# Binding the loops of a C40 peptidase with a nanobody

How does a protein grip a surface where charged side chains and loop backbone lie beside hydrophobic groups? Every polar atom it buries gives up water and needs a new partner. That was the problem at this site on a C40 family peptidase from Pectinatus.

The target sequence, possibly a single domain: MQYDDLIGIPFKDGGRDKTGLDCWGLAKEIYYRKGIDLPEFNISAMATNRITDALTKNKPLWKKLNKPEEYALVVIKLVCGGWADHVGVCIDNNKFIHAYRRTGVVIDRLPKWQSHIAGFYVPGWLR

The starting nanobody: QVQLVESGGGLVQTGDSLRLSCAASGRTDSIYTMGWFRQAPGKERELVAAIKWSDGRPYYADFAKGRFTISRDNAKNMLYLRMSSLKPEDTAVYYCAALVDGYAFVRADFYDYWGQGTQVTVSS

Co-folded model of the target and the binder:
């Protein structure tokens, strides 16, 4: 499994190593393995537009996709109508990996979260 | 502006070690990542290794893993590449490069500043 060494790492707010990761920390690690050092920004329990603003605020810009693909970020709203956001990384068109507060780092299914998905994003400068 | 000057290249034999140095000057406080690239005749530039300037986290191309070590000295604004167990296929011009405004550090076309290059030739 591509990410076997990451599965089970506990959730840690602000976590950036194998003793604990938050959702952005996991995305940073996966992208670093591809040779992309994602910007550091504080994704506290903020609204989806704040994550989207961070992804699109400066060049190079992220591109929003209509469907999942490998390595795309999936942005998830954890609370209906709320401002809390969450991010994971797509493995394929059905599954994603995320560091979730209740479980730590796990592989999860996109259909399970479909009503909470705000969008899929890839680095626009790599297209 | 950032200026980069490489040194340490030369002619060595198979199995030898060599250390490349790169002196960075100018507006070095803006550097996000430093990298070593190489270009053999008739080939495109390829990443050898990169290092995140703030914390020293390295990244290595597959061919470099286990043989090459990238390091930096932020106080002196120096970047190093120690190459060991050199082979004839490592023969190339080696370039120091600085990435200021971007995050795709494996892509040569994203690097903002480049040194003049230093020739490394490995004889059999």
């Amino acid at each position: 499994m591509q990410y076997d060494d990451l599965i089970g790492i506990p959730f840690k707010d602000g976590g950036r190593d194998k003793t604990g990761l938050d959702c952005w920390g996991l995305a940073k690690e996966i992208y670093y393995r591809k040779g992309i050092d994602l910007p550091e920004f504080n994704i506290s329990a903020m609204a989806t537009n704040r994550i989207t603003d961070a992804l699109t605020k400066n060049k190079p810009l992220w591109k929003k996709l209509n469907k999942p693909e490998e390595y795309a970020l999936v942005v998830i709203k954890l609370v209906c109508g709320g401002w809390a956001d969450h991010v994971g990384v797509c493995i394929d068109n059905n599954k994603f990996i995320h560091a979730y507060r209740r479980t730590g780092v796990v592989i999860d299914r996109l259909p399970k979260w479909q009503s909470h998905i705000a969008g899929f994003y890839v680095p626009g400068w790599l297209r | 502006q950032v200026q980069l000057v490489e040194s340490g290249g030369g002619l060595v034999q198979t199995g030898d070690s060599l250390r490349l140095s790169c002196a960075a000057s100018g507006r070095t406080d803006s550097i996000y990542t430093m990298g070593w690239f190489r270009q053999a005749p008739g080939k495109e530039r390829e990443l050898v290794a990169a290092i995140k300037w703030s914390d020293g986290r390295p990244y290595y191309a597959d061919f470099a893993k286990g043989r090459f070590t990238i390091s930096r000295d932020n106080a002196k604004n120096m970047l190093y590449l120690r190459m060991s167990s050199l082979k004839p296929e490592d023969t190339a011009v080696y370039y120091c490069a600085a990435l200021v405004d971007g995050y795709a550090f494996v892509r040569a076309d994203f690097y903002d500043y480049w040194g003049q290059g230093t020739q490394v030739t490995v004889s059999s």

All structures and binding effects here were computed, not measured. Numbering runs sequentially along each chain, with no antibody scheme. Each candidate changed the incumbent, the best binder so far, and was compared with it.

## 1. Tyr103Arg

Here was the takeaway for Tyr103Arg: predicted binding improved greatly. The CDR3 tyrosine had rested against target Asp37, Pro39 and Pro60, pairing its backbone with Asp37. Arginine kept that pairing and added a salt bridge and another hydrogen bond to the aspartate, which probably explained the gain. This candidate became the incumbent.

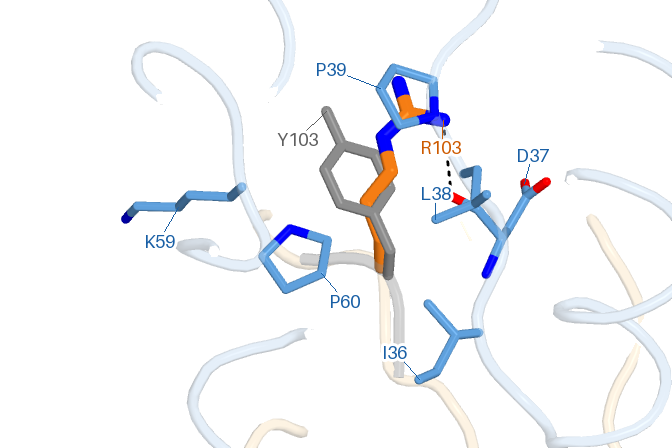
Tyr103Arg, with the old side chain gray, the new one orange, and target residues including Asp37 and Pro39 blue. Throughout, dashed lines are the polar contacts of just the one model drawn; the text counts only contacts that most of the models share.

## 2. Val106Thr

Against the incumbent, Val106Thr was predicted to bind far worse. The CDR3 valine had touched target Gly35 and shared a backbone hydrogen bond with it. Threonine is similarly shaped but more polar. This candidate could not be placed reliably on the target, leaving the cause unclear.

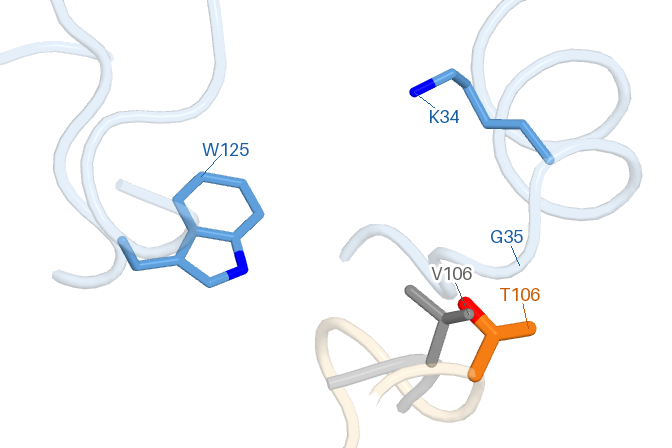
Val106Thr with target Lys34, Gly35 and Trp125.

## 3. Arg103Val

The consequence of Arg103Val was much weaker modelled binding. Valine preserved the backbone pairing with target Asp37, but lost the salt bridge, the extra hydrogen bond and contact with target Pro39. A short, nonpolar side chain apparently reached too little of this loop.

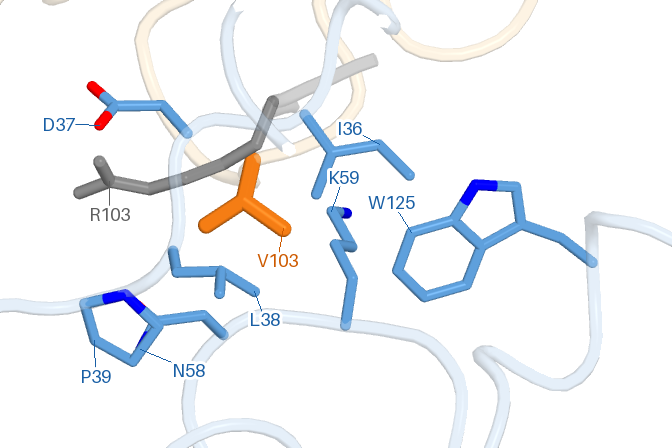
Arg103Val with target Asp37, Pro39 and Asn58.

## 4. Asp101Pro

Asp101Pro rendered the binder far less potent in the prediction. A CDR3 salt bridge to target Lys59 disappeared, and binder Arg103 lost its packing against target Asp37 and Pro39. Proline's constrained backbone may have distorted the loop.

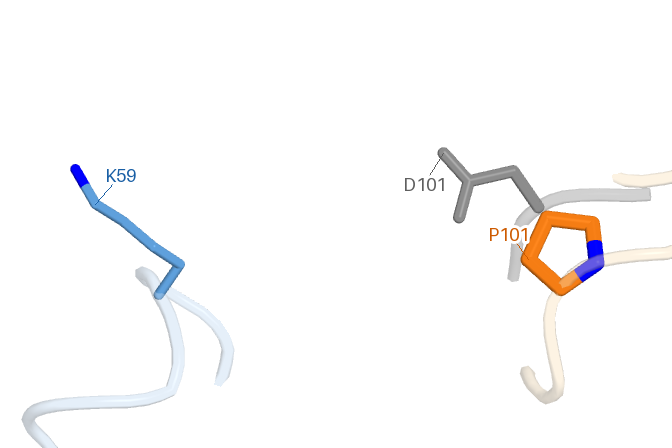
Asp101Pro with target Lys59.

## 5. Tyr59Trp

For Tyr59Trp, the takeaway was better predicted binding. The CDR2 tyrosine had lain against target Arg33 and Gly35. Tryptophan contacted target Tyr32 and Arg33 and hydrogen-bonded to their backbones, so its broad ring and NH donor plausibly suited this helix end. Binder Asp101 and Phe110 also gained hydrogen bonds to target Arg127. The change was kept.

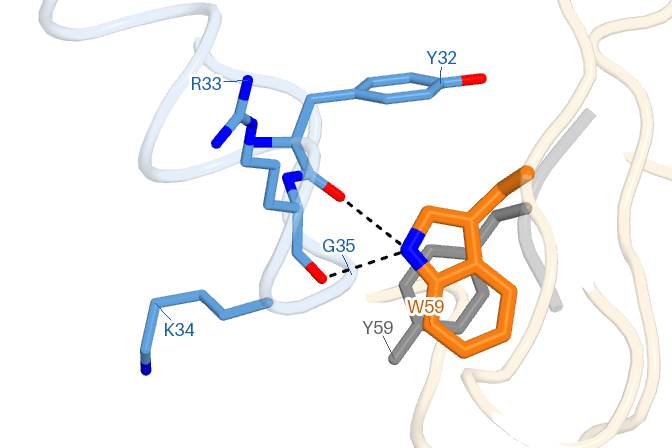
Tyr59Trp with target Tyr32, Arg33 and Gly35.

## 6. Phe105Thr

Compared with the incumbent, Phe105Thr came out far worse in computed binding. The CDR3 phenylalanine had spanned target Tyr32, Gly35, Ile36 and Asp37, with a backbone hydrogen bond to Gly35. No dependable complex emerged with threonine, suggesting that the large ring was an anchor.

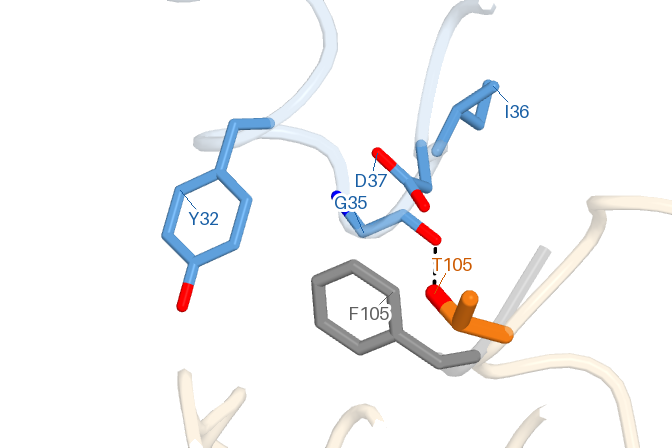
Phe105Thr with target Tyr32, Gly35, Ile36 and Asp37.

## 7. Leu99Phe

With Leu99Phe, predicted binding worsened sharply. The CDR3 leucine had only grazed target Arg127, and phenylalanine made no lasting contact. Binder Arg103 lost packing and a hydrogen bond at target Asp37, so the extra bulk may have displaced its neighbours.

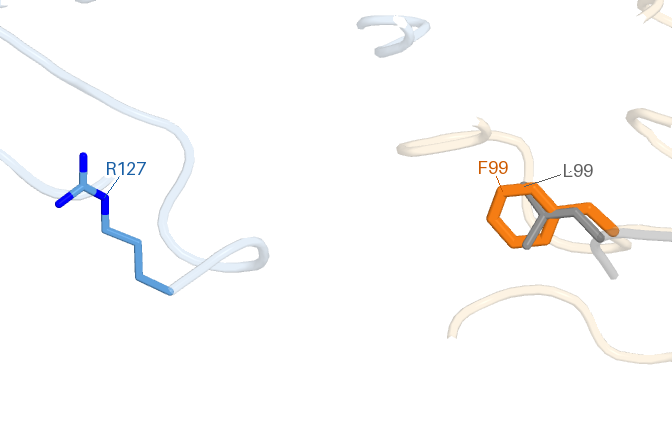
Leu99Phe with target Arg127.

## 8. Asp112Gly

Asp112Gly left the binder's expected potency about the same. It removed a CDR3 salt bridge to target Arg127, and binder Asp101 lost its hydrogen bond there too. Those interactions perhaps barely repaid the cost of shedding water. The incumbent stayed.

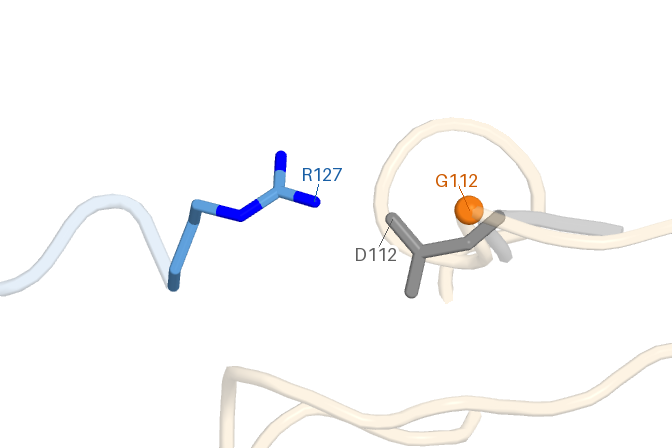
Asp112Gly with target Arg127.

## 9. Ala104Arg

The message from Ala104Arg was that modelled binding improved. The CDR3 alanine had scarcely reached the target. Arginine lay against target Ile36, Leu126 and Arg127, hydrogen-bonded to the backbones of Trp125 and Leu126, and paired its own backbone with Arg127. Its length and donors seemed to suit this chain end, although binder Arg103 lost its salt bridge. The change was carried forward.

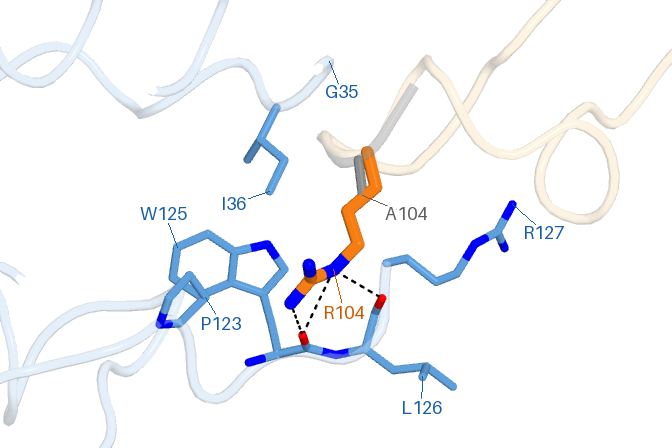
Ala104Arg with target Ile36, Trp125, Leu126 and Arg127.

## 10. Asp101Ser/Arg104Leu

Set beside the incumbent, Asp101Ser/Arg104Leu was computed to bind far worse. Serine lost the hydrogen bond to target Arg127. Leucine touched target Ile36 and Trp125 but made none of arginine's hydrogen bonds. Losing polar contacts with the target's tail was a likely cause, though neither change was tested alone.

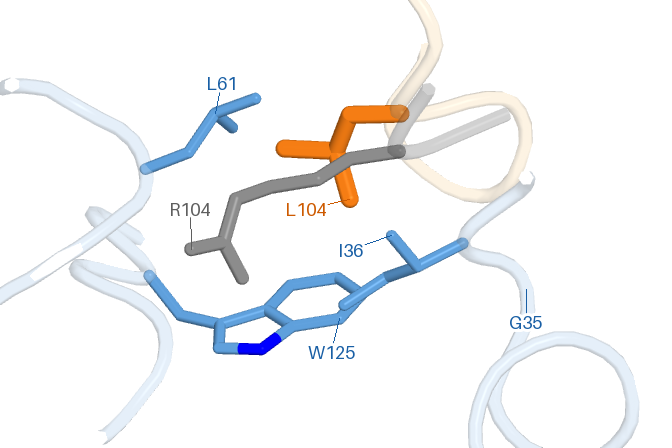
Arg104Leu, with the old binder laid onto the new pose, near target Ile36 and Trp125.

## 11. Lys52Leu

What followed from Lys52Leu was a large drop in predicted binding. The CDR2 lysine had formed a salt bridge with target Asp37, whereas leucine merely leaned on target Tyr32 and Asp37. Binder Trp59 and Val106 also each lost a hydrogen bond. In this setting, the new packing apparently could not cover those losses.

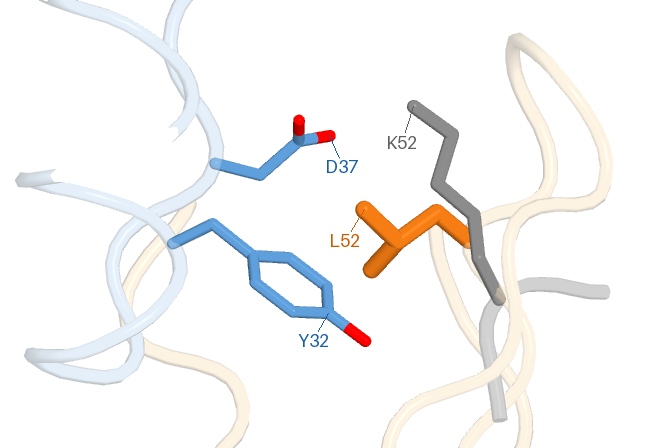
Lys52Leu with target Tyr32 and Asp37.

## 12. Pro58Ile/Gly102Gln

Pro58Ile/Gly102Gln made the modelled binder much less potent. In CDR2, isoleucine skimmed target Tyr32 as proline had. In CDR3, glutamine lost glycine's faint contact with target Arg127, and binder Asp101 and Arg103 lost hydrogen bonds there. Proline and glycine both shape backbones, so either change might have disturbed a loop.

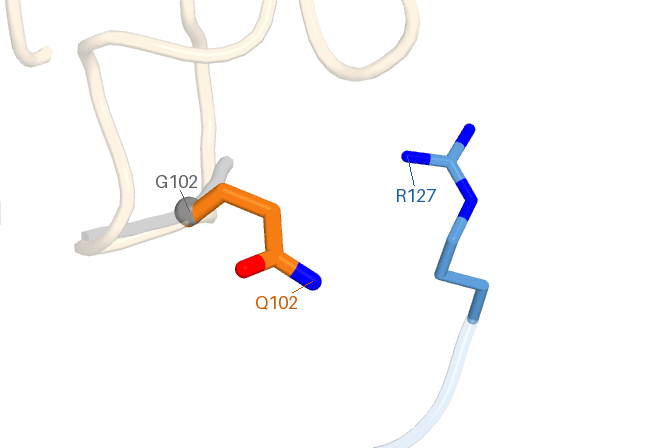
Gly102Gln with target Arg127.

## 13. Val106Leu/Phe110Asn

The upshot of Val106Leu/Phe110Asn was that predicted binding held about steady. Leucine reached target Lys34 but gave up the backbone bond to Gly35. Asparagine, also in CDR3, kept the backbone hydrogen bond to target Arg127 without the ring's packing. The effects may have been small or offsetting, and neither change was kept.

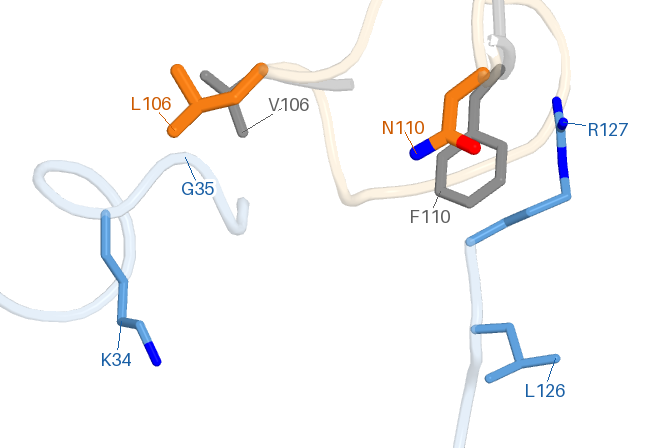
Val106Leu/Phe110Asn with target Lys34, Gly35, Leu126 and Arg127.

## 14. Asp101Gln

Relative to the incumbent, Asp101Gln was roughly equivalent in computed binding. Both residues hydrogen-bonded to target Arg127 through the backbone, suggesting that the negative charge was dispensable here. The incumbent remained.

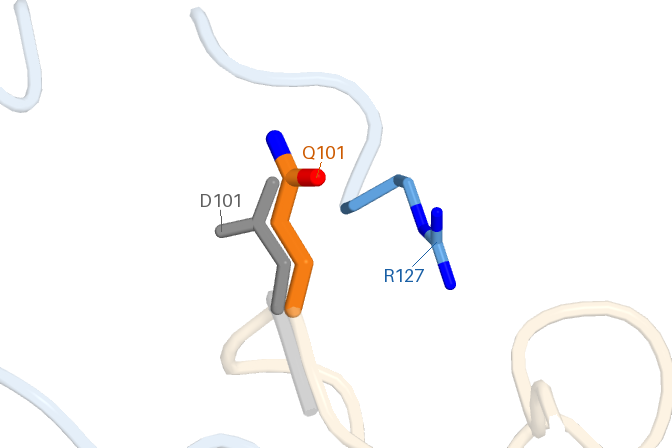
Asp101Gln with target Arg127.

## 15. Lys52Leu/Val106Thr

The result of Lys52Leu/Val106Thr was stronger predicted binding, and both changes were kept. Leucine again traded the salt bridge for contact with target Tyr32, while threonine only brushed target Gly35. This time, target Asp37 left binder Tyr32 and gained hydrogen bonds from binder Trp53 and Ser54, which may have compensated for the missing lysine.

Each change alone had been strongly unfavourable, although Val106Thr was tried on an earlier incumbent. The contacts did not reveal why the pair rearranged the interface.

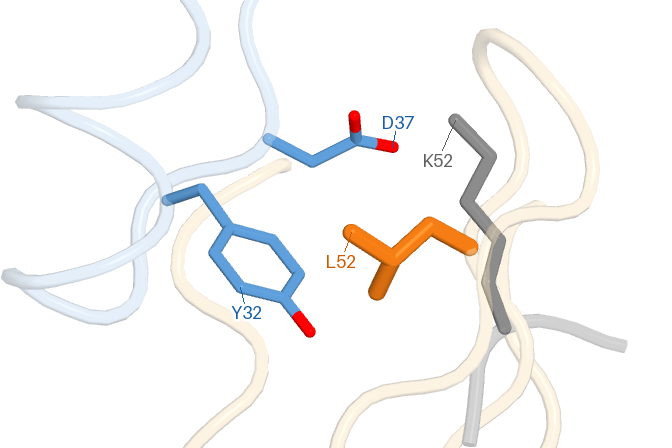
Lys52Leu, from the paired change, with target Tyr32 and Asp37.

## What this target wanted

The best design carried Lys52Leu/Tyr59Trp/Tyr103Arg/Ala104Arg/Val106Thr. It was predicted to bind far better than the start, with a confidently modelled interface.

Its sequence: QVQLVESGGGLVQTGDSLRLSCAASGRTDSIYTMGWFRQAPGKERELVAAILWSDGRPWYADFAKGRFTISRDNAKNMLYLRMSSLKPEDTAVYYCAALVDGRRFTRADFYDYWGQGTQVTVSS

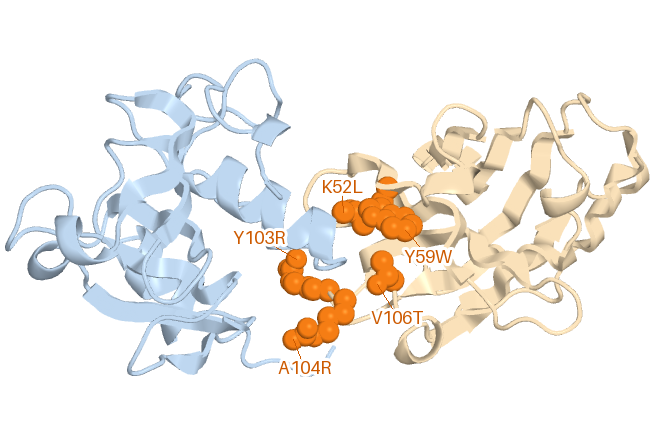
The final complex, with the target pale blue, the binder pale orange and the changed side chains as orange spheres.

The predictions favoured an interface built on three consecutive CDR3 residues. Arg103 followed target Asp37 and Pro39, Arg104 hydrogen-bonded to the backbone of the target's tail, and Phe105 covered target Gly35 through Asp37. Reach and hydrogen bonding seemed to matter more than ion pairing, since neither arginine ended with a salt bridge.

In CDR2, they favoured tryptophan at 59 against target Tyr32, and polar partners for target Asp37, whether Lys52 or Ser54 with the Trp53 backbone. Binder Asp55 and Arg57 formed salt bridges with target Lys28 and Glu29, but were never varied.

They disfavoured small side chains at binder positions 103 and 105, proline at 101 and added bulk at 99. Leucine at 52 and threonine at 106 were favoured only together, so a change rejected alone could still help in combination.